Target, a cupin type-2 domain-containing protein from Archaea: MFRPVLFMEPKSMLEIGEGLKEPFSPFEVCTLDDYHIIVVRFEGSYRRHRHNRDEFFYVLKGTLEIEMELEGGPEKRVLKEGQCAVVRKGVVHRTSSPDGAIIALAEHRAISYEFL
Starting binder, a nanobody: EVQLVESGGGLVQAGESLRLSCAASGSLSDFANVGWYRQPPGKQREGVAAILFDGRIKYAESVKGRFAISKANAKNTVYLQMNSLRPEDTAVYYCKVNILYRSYWGQGTQVTVSS

Modelled complex:
């Protein structure tokens, strides 16, 4: 017997994120075609990297800093609760959250990363 | 894609020791969280020990002082030294690695501790 899934049961991404015990221990909330939605707890600073596809960030709680290495020099953006941003493919960046944050990400499931 | 293979499980008597190994196909020096989880019979999977991306080490309260996690980055291997084993440590032990926004799990290795 086969029955397609017509909808995802509602979930609280914030409650999911608050239940994560370790930073950078991602939880896949759902998939959307070739993309997936992940919740991650951020803490401290992560190593510089770039990816081969765009990546969407949304701050569910706390503050996220994104430092980017752009053609005109380094730039920094600070995302507060409720704000979102996209880091475009190929942009070298690092994320940090000294006081901690819960972040939702959307990215293509075939995304790959290069650490620098 | 990272693949993880655990080894070192088996049947031992209470009070004895075992050393679990987890060989990773990718580099563990890529700023990864590495850790061990276990699933006792009929219970939910629970965390045992972890080395976080920034070097911090955490242990479940029930294993502190008896278990030690370590890694050998040159060998892409994570270890769990389990001393003074008890029957309640009986479980399938899983290696887990988080690299950035990805999680990878091994298939598990059975540890059985008889009294």
């Amino acid at each position: 017997m086969f029955r397609p899934v017509l909808f995802m049961e509602p979930k609280s991404m914030l409650e999911i994120g608050e239940g994560l015990k370790e930073p950078f221990s991602p939880f896949e909330v759902c998939t959307l075609d070739d993309y997936h939605i992940i919740v991650v707890r951020f803490e401290g600073s992560y190593r510089r990297h770039r990816h081969n596809r765009d990546e969407f960030f949304y701050v569910l709680k706390g503050t996220l800093e994104i430092e980017m290495e752009l053609e005109g020099g380094p730039e920094k953006r600070v995302l507060k609760e409720g704000q979102c941003a996209v880091v475009r493919k190929g942009v070298v960046h690092r994320t940090s959250s000294p006081d901690g944050a819960i972040i939702a990400l959307a990215e293509h499931r075939a995304i790959s990363y290069e650490f620098l | 894609e990272v693949q993880l293979v655990e080894s070192g499980g088996g049947l031992v008597q209470a009070g004895e020791s075992l050393r679990l190994s987890c060989a990773a196909s990718g580099s563990l020096s890529d700023f990864a969280n590495v850790g061990w989880y276990r699933q006792p019979p009929g219970k939910q999977r629970e965390g045992v020990a972890a080395i976080l991306f920034d070097g911090r080490i955490k242990y479940a309260e029930s294993v502190k002082g008896r278990f030690a996690i370590s890694k050998a980055n040159a060998k892409n291997t994570v270890y769990l030294q389990m001393n003074s084993l008890r029957p309640e440590d009986t479980a399938v032990y899983y290696c887990k690695v988080n690299i950035l926004y990805r999680s990878y799990w091994g298939q598990g290795t059975q540890v059985t501790v008889s009294s």

Cupins take their name from a barrel-like fold, and the site considered here combines strand and loop surface. Ile38, Val40, Phe42 and Leu105 of the target form a greasy floor on the strands, with Glu55 and Glu107 close by. Around it run loops carrying Glu22, Pro23, Phe24, Ser25 and Pro26, then Glu43 to Arg47, then Arg109 to Phe115. The site is therefore oily in the middle, with acidic spots at Glu22 and Glu43 and a basic one at Arg47.

In the starting model, the binder's CDR3 did much of the work. Its Tyr101 lay on the floor, Asn98 and Lys96 hydrogen-bonded to the Phe24–Ser25 stretch, and Ile99 and Leu100 covered Phe115 and Tyr46. CDR2 supplied Leu52 and Phe53 against the Pro23 loop, plus Arg56 and Lys58 for the glutamates. CDR1 supplied Phe31 and Asn33.

Structures and binding effects alike are a prediction model's reasonable guesses; nothing here was measured. Residues are numbered sequentially along each chain as shown. Each variant was built on the incumbent, the best design so far, and replaced it only if predicted to bind better.

After Phe31→Gln in CDR1, the binder was predicted to bind tighter, and this variant became the incumbent. Phe31 had packed on the target's Tyr46 and Arg47. Gln31 kept those contacts and the backbone hydrogen bond to Tyr46, while its side chain added hydrogen bonds to the backbone of Ser45 and Arg47. A polar side chain probably suited this exposed, polar edge better than a phenyl ring.

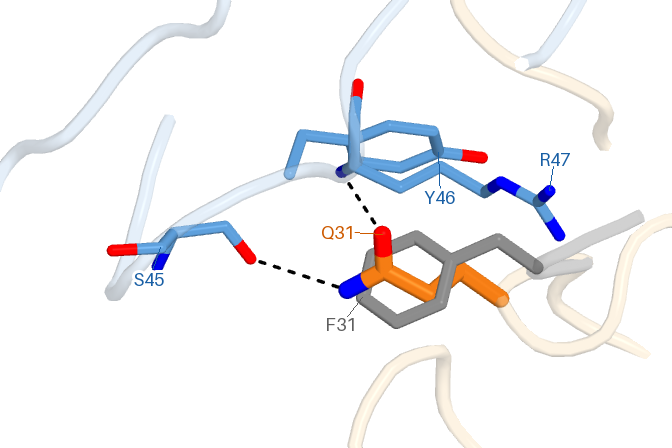
Phe31→Gln, with the old side chain in gray, the new one in orange and the target's Ser45, Tyr46 and Arg47 in blue. Dashes in these pictures mark polar contacts in a single prediction; the text goes by what most predictions agree on, which may be fewer bonds.

The verdict on Ser103→Leu, near the end of CDR3, was improved binding, as predicted, and the incumbent now carried both substitutions. Ser103 had made only marginal contact with the target's Pro26, whereas Leu103 packed against it. Burying an oily side chain on proline is a plausible source of the gain. Elsewhere, Gln31 picked up a hydrogen bond to Arg47, while the binder's Asp30 lost its salt bridge to that residue.

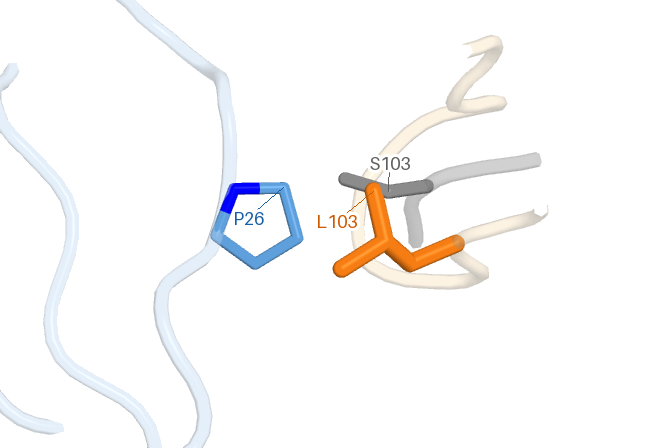
Ser103→Leu beside Pro26 of the target.

Phe53→Trp, in CDR2, was predicted to be strongly unfavorable for binding. In the incumbent, Phe53 packed on the target's Phe24, Tyr46 and Arg47. The model could not place Trp53 reliably, so its contacts cannot be read. The larger indole may simply have been too big for the space that held a phenyl ring.

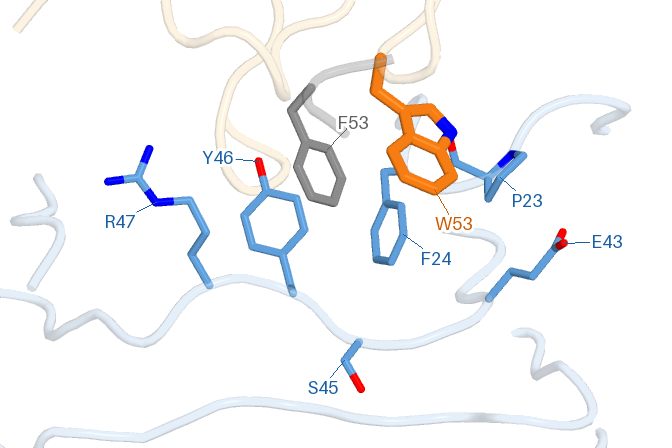
Phe53→Trp, with Pro23, Phe24, Glu43, Ser45, Tyr46 and Arg47 of the target.

After Leu52→Arg, also in CDR2, the binder was predicted to bind far more loosely. Leu52 had packed on Pro23; Arg52 lay against Phe24 instead. The binder's Asn33 also lost its hydrogen bonds to Glu22 and the Pro23 backbone, gaining one to the Phe24 backbone. Swapping a compact oily side chain for a long charged one probably disturbed this corner, though the contacts alone do not account for so large a drop.

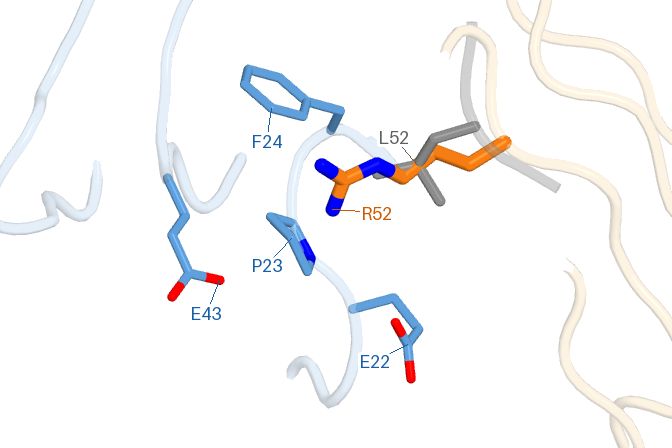
Leu52→Arg, with Glu22, Pro23, Phe24 and Glu43 of the target.

The verdict on Gln31→Phe/Arg102→Gln, in CDR1 and CDR3, was reduced binding, again by prediction. Phe31 kept its packing on Arg47 but lost the hydrogen bonds to Tyr46 and Arg47 and the contact with Phe115. Gln102 still hydrogen-bonded to the backbone of Ile111, as Arg102 had, and added packing on Tyr113. The lost polar contacts at position 31 may explain the result, but the pair was never separated.

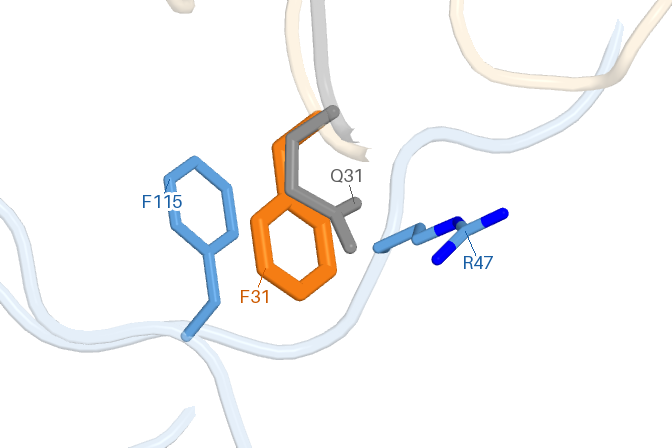
Gln31→Phe, with Arg47 and Phe115 of the target.

Leu100→Ile, in CDR3, was predicted to be neutral for binding, and the incumbent stayed. Both residues made the backbone hydrogen bond to Tyr46 and packed on Tyr46 and Tyr113. Ile100 gave up His49 and reached Val40 and Phe42. Trading one oily side chain for another of similar size seems to have cost nothing.

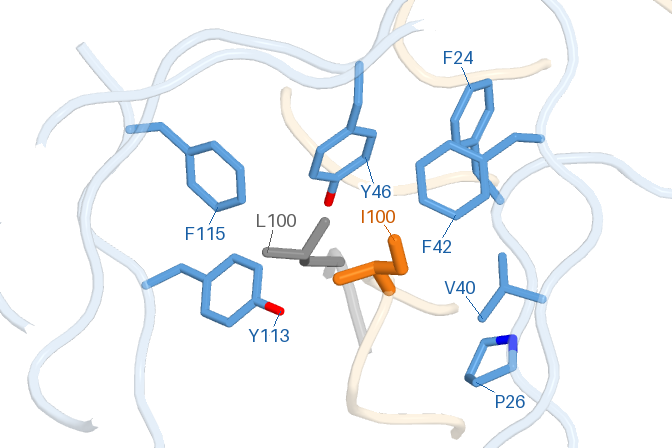
Leu100→Ile, with Phe24, Pro26, Val40, Phe42, Tyr46, Tyr113 and Phe115 of the target.

After Phe53→Ser, the binder was expected to bind much more loosely. The aromatic ring that had covered Phe24, Tyr46 and Arg47 was gone, and Ser53 had no dependable position in the model. A small polar side chain cannot fill the space of a phenyl ring, which is the likeliest reason for the loss.

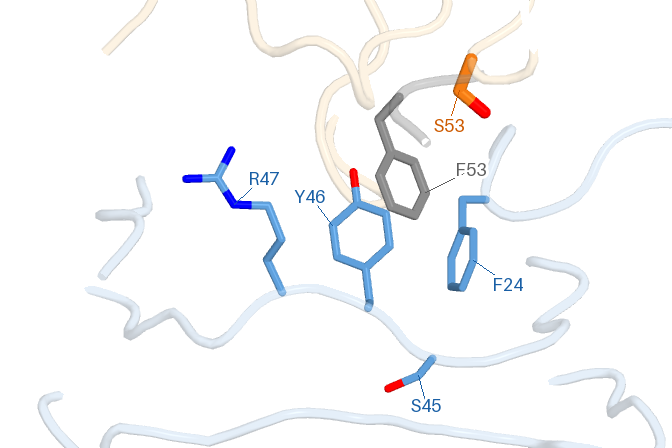
Phe53→Ser, with Phe24, Ser45, Tyr46 and Arg47 of the target.

The verdict on Ile99→Met, in CDR3, was strongly reduced binding in the predictions. Ile99 had packed on the target's Phe115, and the model gave no trustworthy placement for Met99. Methionine is oily too, so lost hydrophobicity is a poor explanation; its greater flexibility may matter, but the contacts do not show why the penalty was so large.

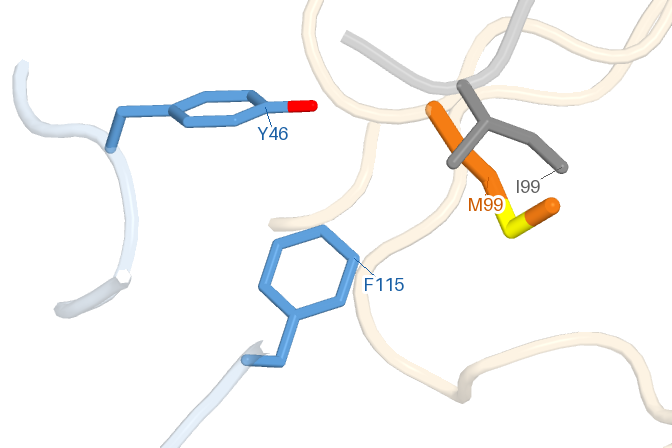
Ile99→Met, with Tyr46 and Phe115 of the target.

Lys58→Gly, in CDR2, was predicted to be highly unfavorable for binding. Lys58 had packed on Pro23 and formed a salt bridge with Glu43, and Gly58 held no lasting contact with the target. Asn33 also shifted its hydrogen bonding from Glu22 and Pro23 to the Phe24 backbone. Losing a positive charge opposite an acidic residue is the plainest explanation.

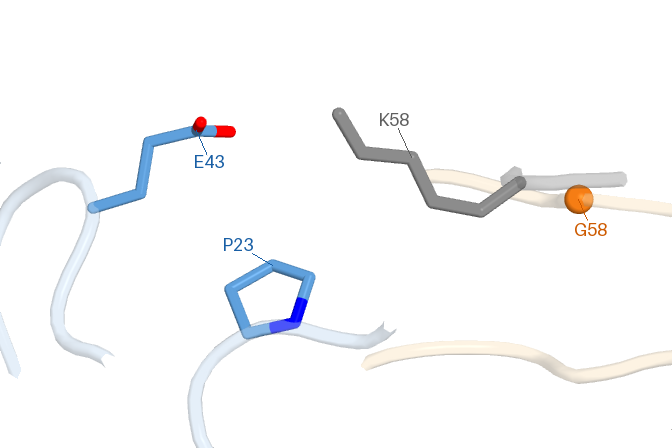
Lys58→Gly, with Pro23 and Glu43 of the target.

After Lys96→Tyr, at the start of CDR3, the binder was predicted to bind far less tightly. Lys96 had made a salt bridge with Glu22 and a hydrogen bond to Ser25. Tyr96 packed on Glu22 and hydrogen-bonded to it, but lost Ser25, and the binder's framework Tyr37 lost its own hydrogen bond to Glu22. A neutral ring was probably a poor substitute for a positive charge beside this glutamate.

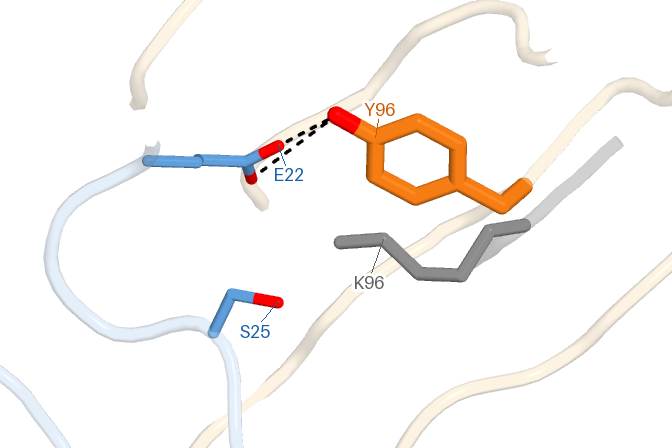
Lys96→Tyr, with Glu22 and Ser25 of the target.

The verdict on Lys96→Ile/Tyr101→Met, both in CDR3, was a large predicted reduction in binding. Lys96 had paired with Glu22, while Tyr101 had covered Pro26, Ile38, Val40, Glu55, Leu105, Glu107 and Tyr113. Neither new side chain was placed with confidence. The variant removed a charge and an aromatic ring together, so the blame cannot be divided between them.

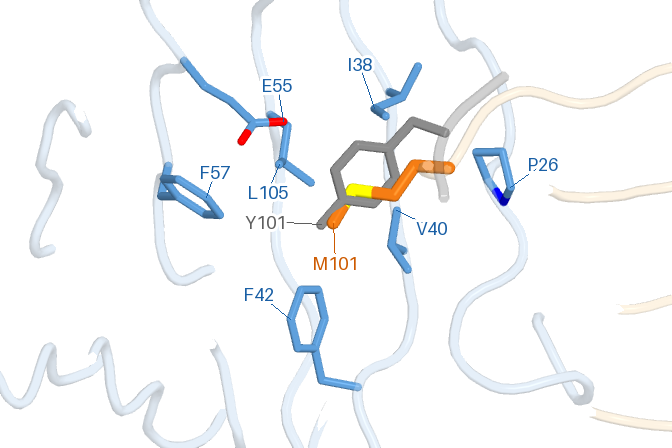
Tyr101→Met, with the variant laid onto the earlier design's pose, near Pro26, Ile38, Val40, Phe42, Glu55, Phe57 and Leu105 of the target.

Phe53→Leu was predicted to be very unfavorable for binding. Leucine is oily like phenylalanine, yet the model could not settle where it sat against Phe24, Tyr46 and Arg47. That hints that position 53 needs an aromatic ring, not merely something greasy.

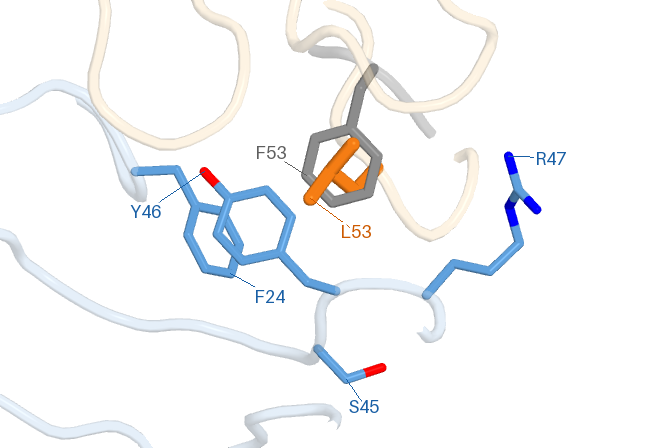
Phe53→Leu, with Phe24, Ser45, Tyr46 and Arg47 of the target.

After Tyr101→Lys, the binder was expected to bind much more weakly. The tyrosine ring had lain across the strands, touching Ile38, Val40 and Leu105 as well as Glu55 and Glu107. Lys101 had no reliable position. Although two glutamates lie nearby, burying a charge among oily side chains was probably too costly.

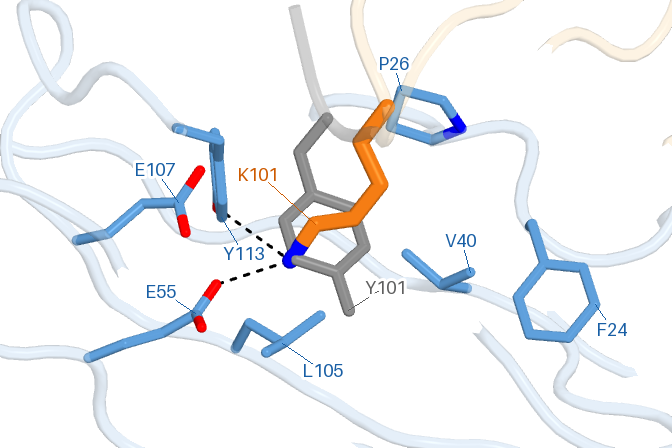
Tyr101→Lys, with Phe24, Pro26, Val40, Glu55, Leu105, Glu107 and Tyr113 of the target.

The verdict on Lys96→Arg/Asn98→Pro, in CDR3, was severely reduced binding, as modelled. Lys96 had held Glu22 and Ser25; Asn98 had hydrogen-bonded to the Phe24 backbone and packed on Ser25 and Pro26. Neither replacement was placed dependably. Arginine keeps the positive charge, whereas proline cannot replace asparagine's side-chain hydrogen bond, but this variant alone could not assign the fault.

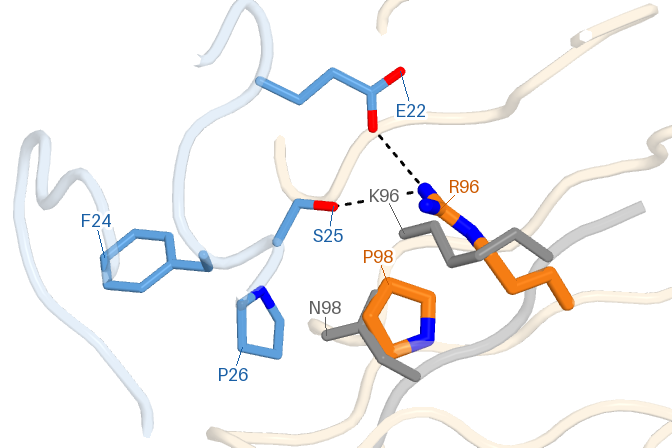
Asn98→Pro/Lys96→Arg, with Glu22, Phe24, Ser25 and Pro26 of the target.

Asn98→Pro by itself was predicted to be strongly unfavorable for binding. Once more the hydrogen bond to the Phe24 backbone had no replacement, and Pro98 lacked a trustworthy position. This substitution alone was thus enough for a large predicted loss, which leaves the effect of Lys96→Arg unknown.

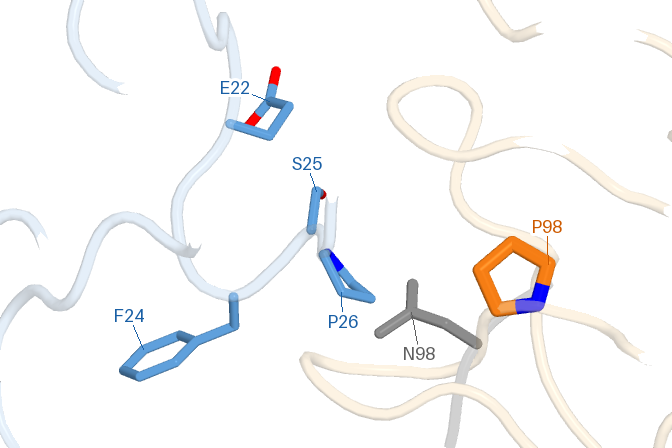
Asn98→Pro, with Glu22, Phe24, Ser25 and Pro26 of the target.

After Asn98→Trp, the binder was predicted to bind more loosely, though the drop was smaller than with proline. Trp98 packed on Glu22, Phe24 and Ser25 and hydrogen-bonded to the Pro23 backbone, but it lost the Phe24 backbone and Pro26. Asn33 lost its hydrogen bonds to Glu22 and Pro23. The bulky ring found contacts of its own, probably at the expense of its neighbors'.

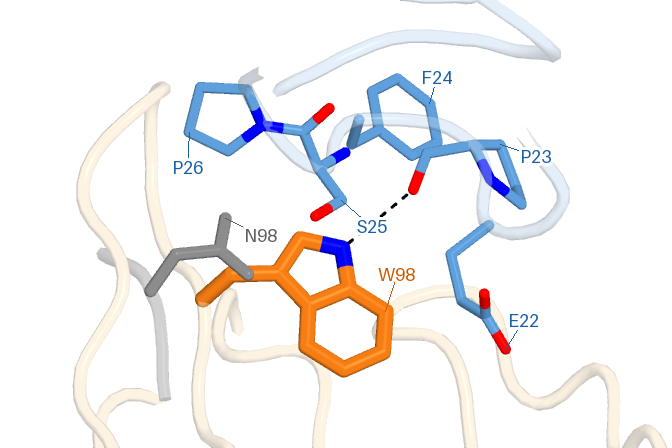
Asn98→Trp, with Glu22, Pro23, Phe24, Ser25 and Pro26 of the target.

The verdict on Phe53→Pro was greatly reduced binding, by prediction. Pro53 still touched Phe24 and Tyr46 but not Arg47, and the binder's Leu100 lost its backbone hydrogen bond to Tyr46. Proline is smaller than phenylalanine and has no aromatic ring, so it probably filled the site poorly.

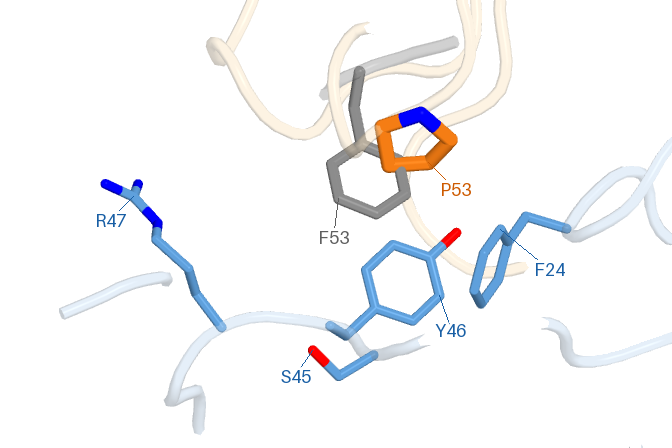
Phe53→Pro, with Phe24, Ser45, Tyr46 and Arg47 of the target.

Phe53→Tyr/Leu100→Met, in CDR2 and CDR3, was predicted to be unfavorable for binding. Tyr53 packed on Pro23, Phe24 and Glu43 and hydrogen-bonded to Glu43, but left Tyr46 and Arg47. Met100 kept all of Leu100's contacts and added Phe115. The shift at position 53 may be responsible, though the two substitutions were not tested apart.

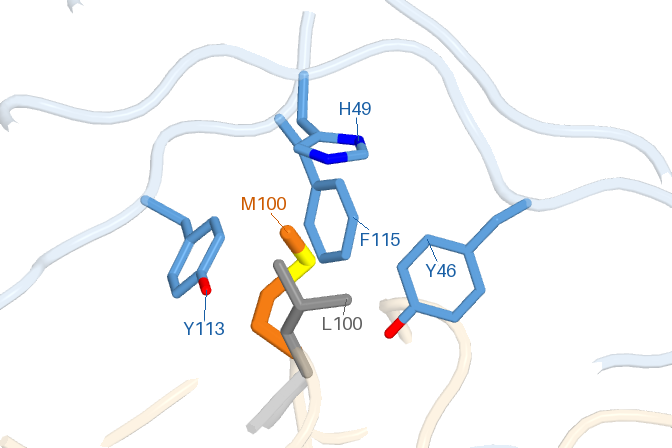
Leu100→Met, with Tyr46, His49, Tyr113 and Phe115 of the target.

After Leu100→Gly/Tyr101→Phe, both in CDR3, the binder was predicted to bind tighter, and this variant became the incumbent. Gly100 lost the side-chain packing on Tyr46, His49 and Tyr113 but kept the backbone hydrogen bond to Tyr46. Phe101 stayed on Pro26, Ile38, Val40 and Leu105, added Phe24 and Phe42, and no longer touched Glu55 or Glu107. Losing the hydroxyl probably suited the oily floor, but the pair cannot be credited separately.

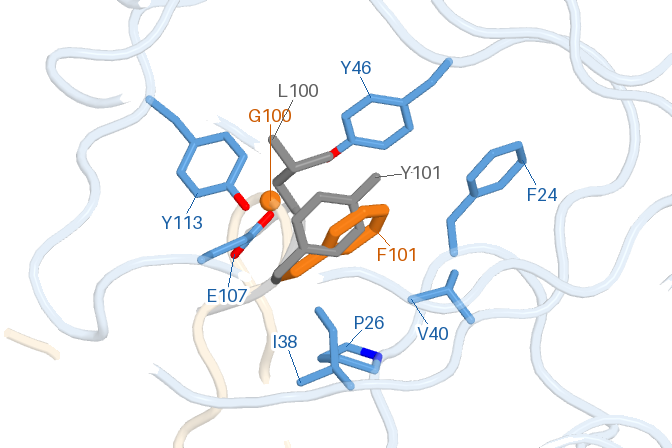
Tyr101→Phe/Leu100→Gly, with Phe24, Pro26, Ile38, Val40, Tyr46, Glu107 and Tyr113 of the target.

That variant was the best of the run. It carried Phe31→Gln, Ser103→Leu, Leu100→Gly and Tyr101→Phe, and was predicted to bind far better than the starting design, through an interface modelled with confidence.

Best design: EVQLVESGGGLVQAGESLRLSCAASGSLSDQANVGWYRQPPGKQREGVAAILFDGRIKYAESVKGRFAISKANAKNTVYLQMNSLRPEDTAVYYCKVNIGFRLYWGQGTQVTVSS

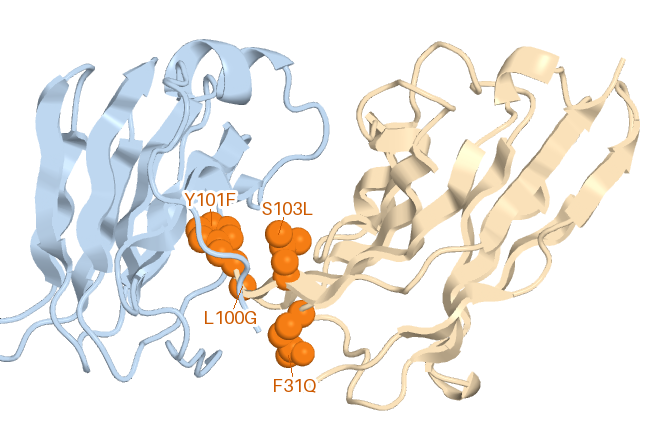
The whole complex, with the target in pale blue, the binder in pale orange and the side chains that differ from the start shown as orange spheres.

For this target, the predictions favored an aromatic residue at binder position 101, over the floor of Ile38, Val40, Phe42 and Leu105. Phenylalanine did best there, though it arrived together with Gly100; lysine failed badly, as did methionine in a paired variant. Position 53 favored phenylalanine itself: tryptophan, serine, leucine and proline were all far worse, and tyrosine was worse in company with another change.

The acidic spots called for positive charge. Lys58 opposite Glu43 should not be reduced to glycine, nor Lys96 beside Glu22 and Ser25 exchanged for tyrosine; arginine at 96 was never tested alone. Asn98 was best kept, since its side chain hydrogen-bonded to the Phe24 backbone and both proline and tryptophan did worse.

Around the edge, glutamine was favored over phenylalanine at position 31, near Tyr46 and Arg47, although the reverse change was tried only in a pair. Leucine at 103 was favored for covering Pro26. Leu52 and Ile99 were best left alone, given the large predicted losses with arginine and methionine. Position 100 looked more forgiving: isoleucine was neutral, and glycine was tolerated in the best design, where the backbone hydrogen bond to Tyr46 remained. Above all, the predictions advised against putting charge over the oily floor, removing it opposite the glutamates, or swapping Phe53 for another residue merely because it is greasy or aromatic.